# A nanobody against a Bacillaceae lipoyl-binding domain-containing protein

The target is a lipoyl-binding domain-containing protein from Bacillaceae.

Target sequence: MFEEMITSPYQGIVHEVLISEETRIYEWEPLFLIKDEAGELFPVKMGVSGEIQSLEVEKGDTVIPGMVLAFVKEELVISACD

Starting nanobody, numbered sequentially along the chain: DVQLVESGGGVVQPGGSLRLSCVASGYTSSIQIMGWYRQAPGKEREKVAHINIFGRTRYADSAKGRFTISRDESKNTVYLQMNSLRPEDTAAYYCRAHLIGHIPPYWGQGTLVTVSS

Computed backbone of the complex, before any changes:
Amino acid sequence: MFEEMITSPYQGIVHEVLISEETRIYEWEPLFLIKDEAGELFPVKMGVSGEIQSLEVEKGDTVIPGMVLAFVKEELVISACD
Amino acid sequence: DVQLVESGGGVVQPGGSLRLSCVASGYTSSIQIMGWYRQAPGKEREKVAHINIFGRTRYADSAKGRFTISRDESKNTVYLQMNSLRPEDTAAYYCRAHLIGHIPPYWGQGTLVTVSS
Repeated sequence: MFEEMITSPYQGIVHEVLISEETRIYEWEPLFLIKDEAGELFPVKMGVSGEIQSLEVEKGDTVIPGMVLAFVKEELVISACD
Repeated sequence: DVQLVESGGGVVQPGGSLRLSCVASGYTSSIQIMGWYRQAPGKEREKVAHINIFGRTRYADSAKGRFTISRDESKNTVYLQMNSLRPEDTAAYYCRAHLIGHIPPYWGQGTLVTVSS
């Protein structure tokens, strides 16, 4: 039940999908490149690590802010001392 | 309020077919992903199939080749055509929807499918 959504903060076209299903992602690595109307590329990144459960977009898809790009099973690292 | 209402469940013999429907209402943003999950007694809820706003579909291995998910032109209704039903398909079937910009997803109340002779 610790499934997180990777959502686009940008409007544009998916220029590149930098990840694959069932692979691990690391904090702040680029996951997607979104190309805006001016042709500028913006990376989508997240401050979580985990395993990609599914990809919901492909290169060429039009996206808007808030759209789910992928689902990830989040890996939580708890560093608190007892 | 967002509501998902399932219908089409029932009792059917092995080898038979059923068509489930889920109608969404009350949403204020576009529905990006709609799909079906199921939960058999004593088991965890599992994905069966989903369809996204681009029309792409995904199926669990247990559903491939037997089940077909589809969506109407209005994009507020999703169907699950279940063919060649087996006793192990017996479960409560739940509709799930993801709306753009919304967390968490929405769930329906479920419809029961029983496959038995």

All structures and outcomes here are computed predictions, and none has been tested by experiment.

## CDR2 and the acidic loop

Trial 1 makes N52R and F54H in CDR2 of the starting nanobody. Predicted affinity decreases sharply. Before the mutations, binder N52 hydrogen-bonds to the backbone of target E56, and binder F54 rests against target D61 and M67. The variant cannot be placed reliably, so its contacts are unknown. Arginine may be too long for the backbone bond, and histidine offers a more polar ring, but their effects cannot be separated.

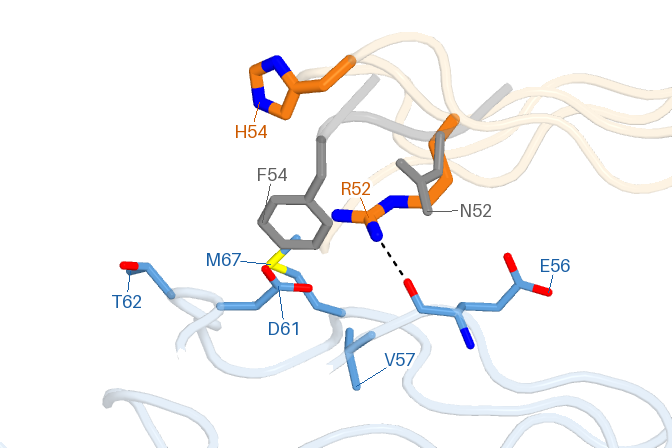
N52R and F54H near target E56, V57, D61, T62 and M67, with old side chains in gray, new ones in orange and target residues in blue. Here and below, any dashes link polar atoms that lie close in one sampled model; the text follows the consensus of the predictions, so the two can differ.

Trial 2 makes R56V, also in CDR2, and is predicted to be very damaging relative to the starting design. Binder R56 lies along target E58 and forms salt bridges with E58 and D61. Valine has neither the charge nor the reach for these bridges, which probably contributes to the loss, although no dependable pose emerges to confirm it.

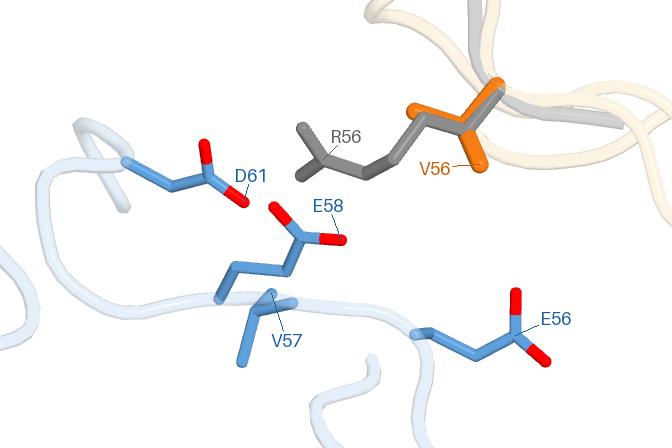
R56V laid onto the earlier design's pose, with target E56, V57, E58 and D61.

## CDR1, CDR3 and the hydrophobic surface

Trial 3 combines I33H in CDR1 with I100Q in CDR3. Predicted affinity falls far below that of the starting design. Binder I33 normally touches target E56 and F71, while binder I100 fits against the target loop at I64, G66 and M67. Both mutations put polar groups where hydrocarbon did the packing, and either could be responsible. The variant's position on the target is uncertain.

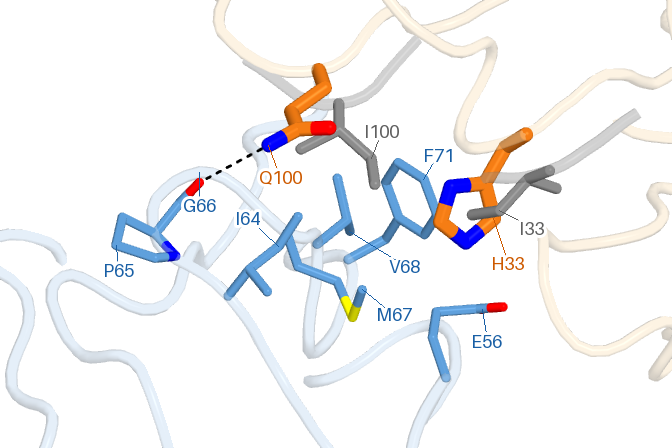
I33H and I100Q with target E56, I64, P65, G66, M67, V68 and F71.

Trial 4 changes that CDR1 position alone, with I33T. The mutation is predicted to be severely damaging, and the starting design remains the running best. Threonine branches like isoleucine but is shorter and carries a hydroxyl. No reliable pose is found, but the result suggests that the contact with target E56 and F71 needs more nonpolar bulk than threonine supplies.

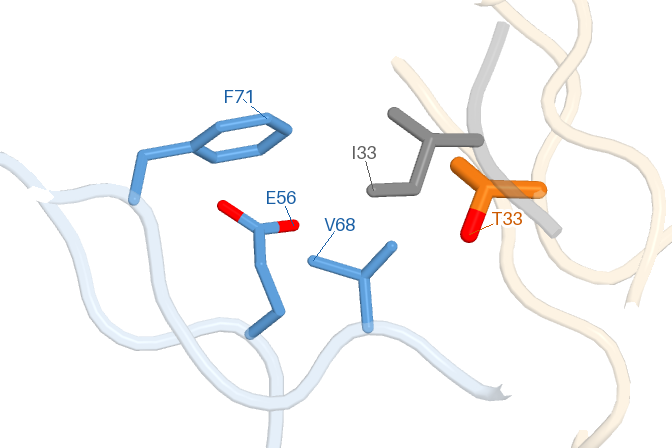
I33T with target E56, V68 and F71.

## The base of CDR3 and the target's N-terminus

Trial 5 makes R96V at the base of CDR3. Predicted affinity increases, and this variant becomes the running best. Binder R96 forms a salt bridge with target E3, whereas V96 has no persistent contact with the target. Instead, K47 in the binder's framework pairs with E3, binder I33 gains contact with target V68, and binder H50 settles against target E56. The benefit therefore seems indirect: removing a long, charged side chain may let the surfaces fit better while a neighbor takes over the salt bridge. R96V is carried into all later trials.

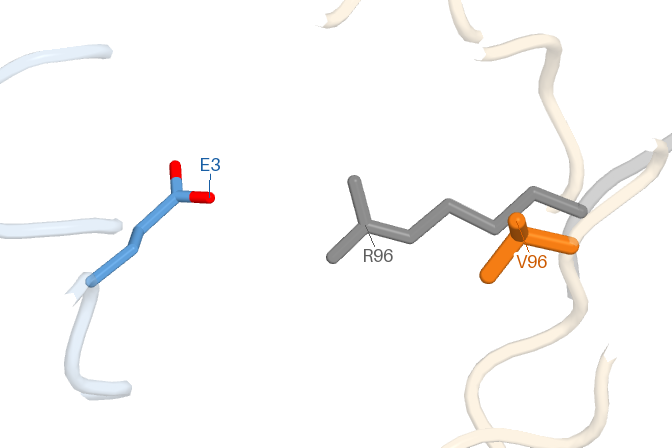
R96V with target E3.

## Packing at binder positions 100 and 33

Trial 6 introduces I100F in CDR3, and predicted affinity decreases steeply from the running best. Binder I100 meets target I64, G66 and M67; phenylalanine still reaches I64 and M67 but loses G66. Glycine has no side chain, so packing there means approaching the backbone closely. A broad, rigid ring may fit this turn less well than isoleucine does.

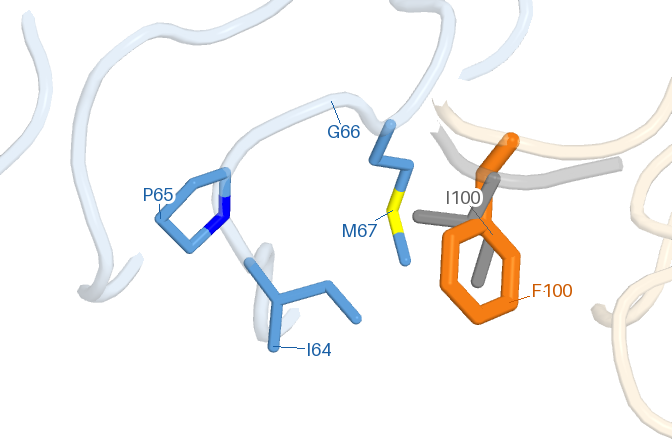
I100F with target I64, P65, G66 and M67.

Trial 7 makes I33G in CDR1. This is predicted to be very damaging. In the running best, binder I33 touches target E56, V68 and F71. Glycine removes the side chain and loosens the backbone, and the variant has no trustworthy pose. Together with I33T, this suggests that the space beside target V68 and F71 needs filling with a substantial hydrophobic group.

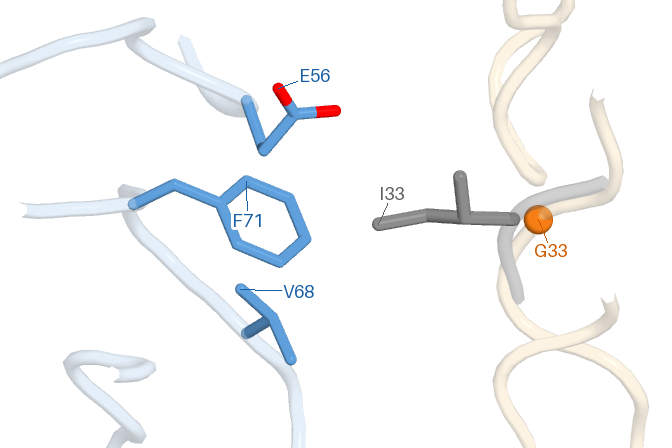
I33G with target E56, V68 and F71.

Trial 8 makes I100L in CDR3. Predicted affinity decreases, though less than with phenylalanine. Leucine keeps the contacts with target I64 and M67 but loses G66, and the backbone hydrogen bond between binder G101 and target G66 also disappears. A new contact between binder H50 and target F71 does not compensate. Since leucine and isoleucine are the same size, the position of the branch appears to matter for seating CDR3 against this loop.

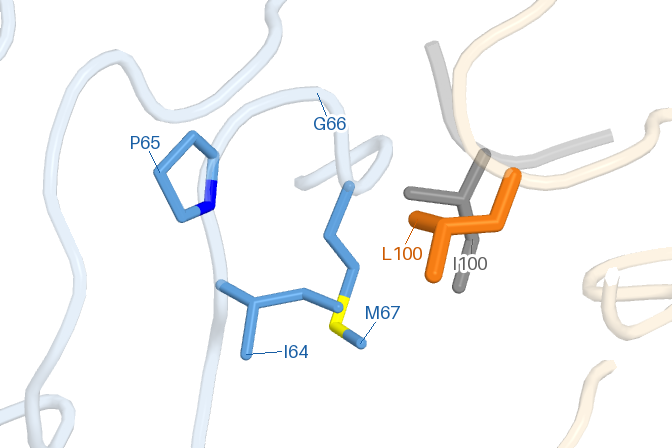
I100L with target I64, P65, G66 and M67.

## Polar contacts of CDR1 and CDR2

Trial 9 tries R56H in CDR2, which is predicted to be damaging. Histidine still lies against target E58, but the arginine's salt bridges to target E58 and D61 are gone. Histidine is shorter and mostly uncharged at neutral pH. As with R56V, the likely lesson is that this acidic patch favors a positive charge on a long side chain.

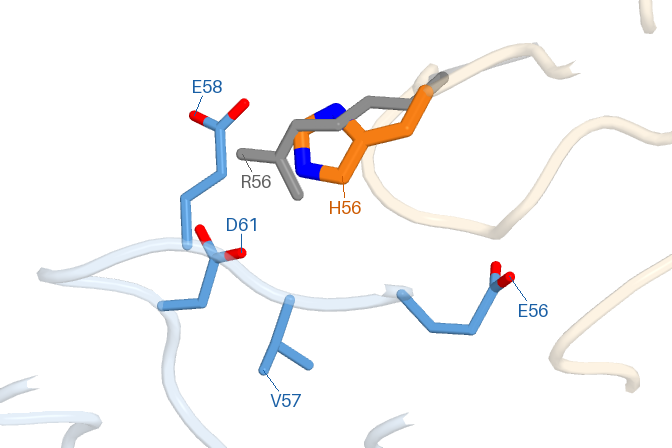
R56H with target E56, V57, E58 and D61.

Trial 10 places Q32Y in CDR1. The result is a large decrease in predicted affinity. Binder Q32 does double duty, touching target M67 and V68 while hydrogen-bonding to the V68 backbone. A bulky tyrosine probably cannot reproduce that geometry, though the modelled complex is too uncertain to show where the ring goes.

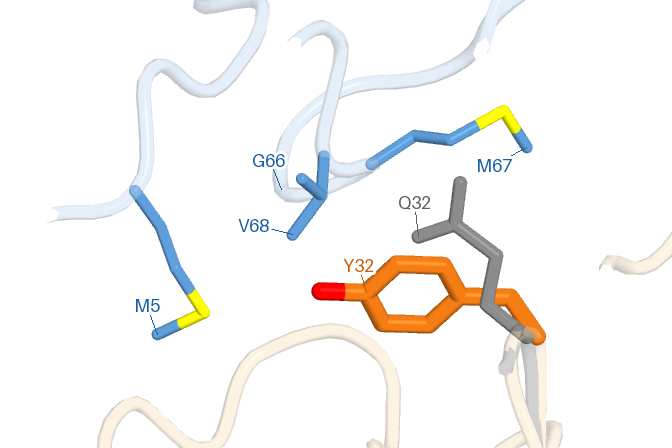
Q32Y with target M5, G66, M67 and V68.

Trial 11 makes H50M in CDR2. It is predicted to be tolerated, with no clear gain, so the running best keeps histidine. Binder H50 touches and hydrogen-bonds to target E56, while methionine finds no lasting partner. The contact between binder I33 and target V68 is lost too, as is a hydrogen bond from binder N52 to target E56. The contacts do not explain why these losses cost so little.

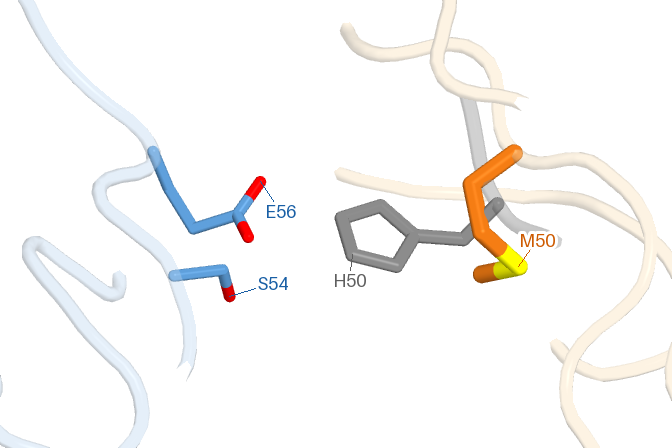
H50M with target S54 and E56.

## Around target M5 and D61

Trial 12 pairs H98D with I103P in CDR3, and predicted affinity decreases. In the running best, binder H98 leans on target F71 and binder I103 on target M5. Afterwards D98 only grazes M5 and F71, P103 hardly reaches M5, and binder G101 loses its backbone bond to target G66. A carboxylate is a poor match for these nonpolar residues, and proline restricts the loop's shape, so either could contribute.

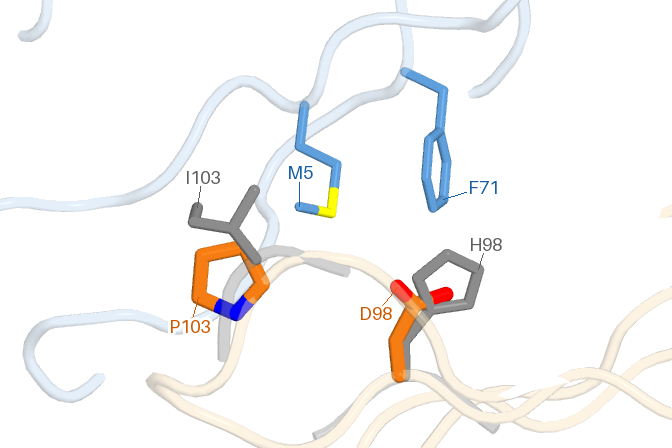
H98D and I103P with target M5 and F71.

Trial 13 pairs H98D with I103E instead. This combination is also predicted to be damaging. Binder E103 maintains the contact with target M5, and framework Y37 gains one with target M1, but binder D98 again only brushes M5 and F71. The shared aspartate is a plausible cause of both decreases, although it is never tested alone.

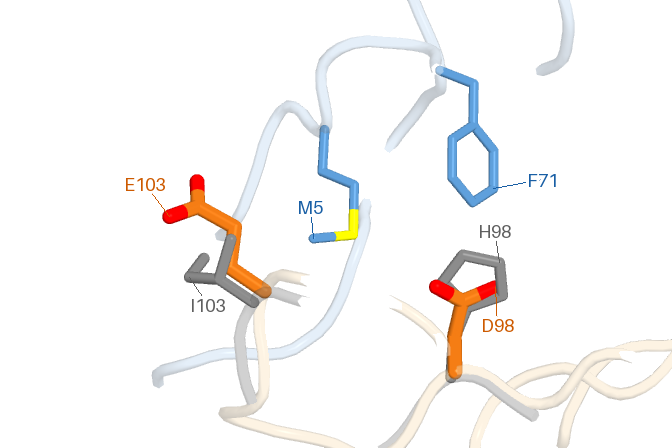
H98D and I103E with target M5 and F71.

Trial 14 makes F54K in CDR2. Predicted affinity drops below that of the running best. The binder's phenylalanine rests against target D61, and lysine replaces that contact with a salt bridge. Binder H50 gains contact with target F71, while binder N52 loses a hydrogen bond to target E56. A surface salt bridge competes with water and may be worth less than the ring's packing and the neighboring hydrogen bond.

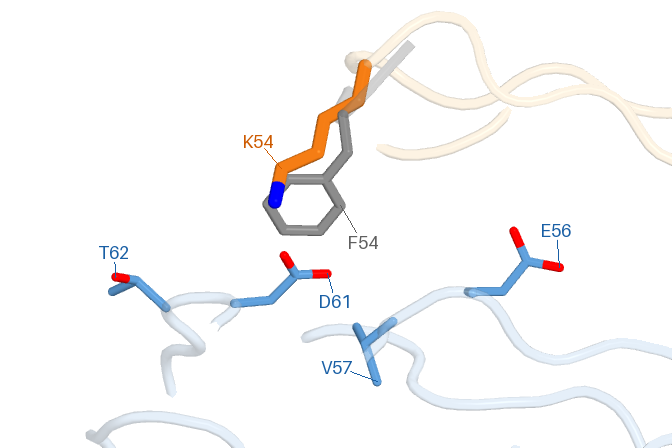
F54K with target E56, V57, D61 and T62.

Trial 15 makes I103P and P104E in CDR3. Predicted affinity is essentially unchanged, and the pair is not carried forward. Binder P103 retains only a faint contact with target M5, and position 104 has no stable target contact before or after. The salt bridge from binder K47 to target E3 goes, as does the contact of binder R58 with target S54. Close packing at position 103 thus seems dispensable, at least in this combination.

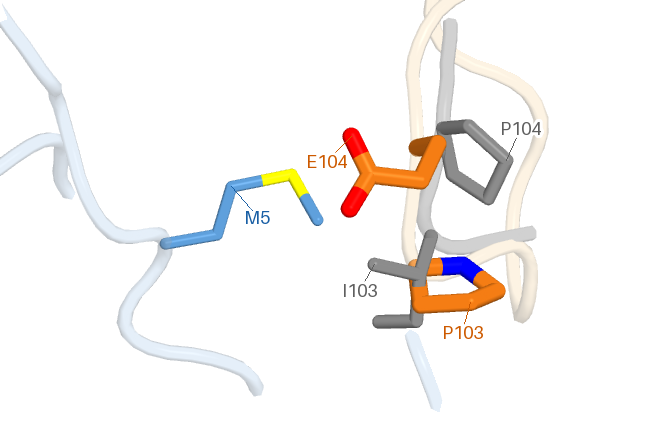
I103P and P104E with target M5.

Trial 16 combines F54K in CDR2 with I103F in CDR3. The pair is predicted to be damaging. Binder F103 touches target M5 as isoleucine does, and binder H50 gains contact with target F71. Binder K54 now forms salt bridges to target E58 and D61, but binder R56 loses its packing against E58 and its bridge to D61. The lysine may be competing with the arginine for the same partners. F54K is unfavorable alone, and I103F does not rescue it.

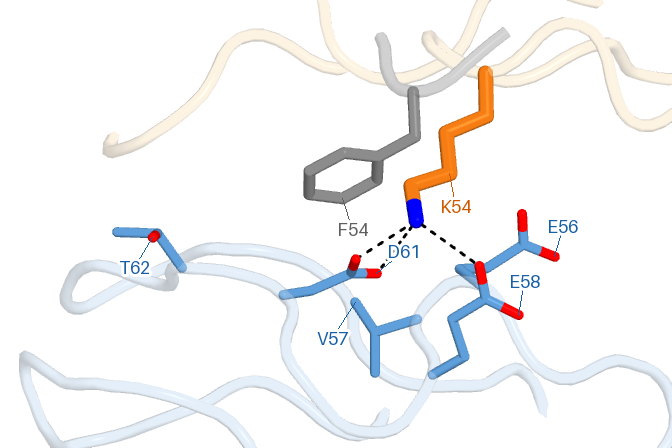
F54K with target E56, V57, E58, D61 and T62.

## Around target S54 and F2

Trial 17 combines R58H in CDR2 with H98V in CDR3. The pair is predicted to be advantageous and joins the running best. Binder H58 gives up the arginine's salt bridge to target E21, but keeps the contact with target S54 and the hydrogen bond to the target L55 backbone. Binder position 98 exchanges its contact with target F71 for contacts with F2 and M5. Binder Y37, P105 and W107 also gather around target F2. This new hydrophobic cluster plausibly outweighs the lost salt bridge, but neither mutation is tested alone, so the credit belongs to the pair.

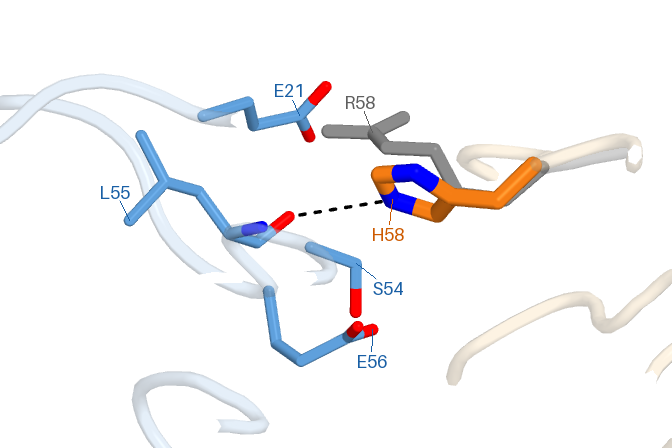
R58H with target E21, S54, L55 and E56.

## The whole interface

The overall best design carries R58H, R96V and H98V. Its predicted affinity is higher than that of the starting nanobody, and confidence in its modelled interface is moderate.

Final sequence: DVQLVESGGGVVQPGGSLRLSCVASGYTSSIQIMGWYRQAPGKEREKVAHINIFGRTHYADSAKGRFTISRDESKNTVYLQMNSLRPEDTAAYYCVAVLIGHIPPYWGQGTLVTVSS

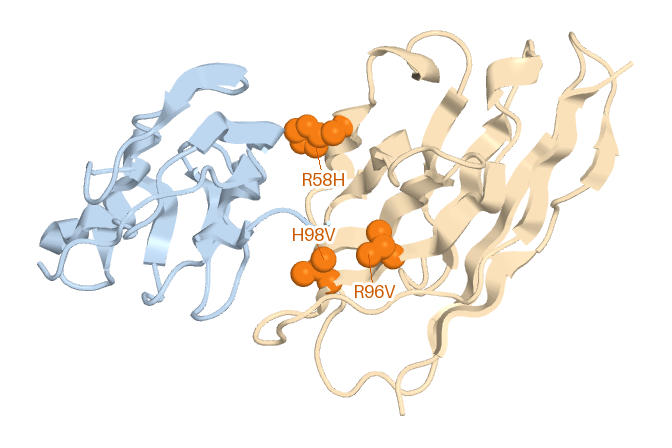
The whole final complex, with the target in pale blue, the binder in pale orange and the side chains that differ from the start as orange spheres.

The predictions favor a binder with closely fitted hydrophobic side chains. Isoleucine is preferred at binder position 33, against target E56, V68 and F71, and at position 100, against target I64, G66 and M67, where binder G101 adds a backbone hydrogen bond. In the best design, binder V96 and V98 join Y37, P105 and W107 around target F2, while binder K47 pairs with target E3.

Around this packing, the predictions favor glutamine at binder position 32 for its bond to the target V68 backbone, and arginine at 56 to reach target E58 and D61. Binder F54 is best kept against target D61 and M67. Binder N52 and H58 supply hydrogen bonds to the target backbone, although neither position is varied alone. Binder positions 50, 103 and 104 appear more forgiving.

The changes to avoid, by these predictions, are a small or polar residue at binder position 33, leucine or phenylalanine at 100, tyrosine at 32, a short neutral residue at 56, and probably aspartate at 98. Although the target is acidic, extra positive charge is no sure route to higher predicted affinity: lysine at 54 makes a salt bridge yet fares worse, and both advantageous trials remove a salt-bridging arginine while packing grows elsewhere.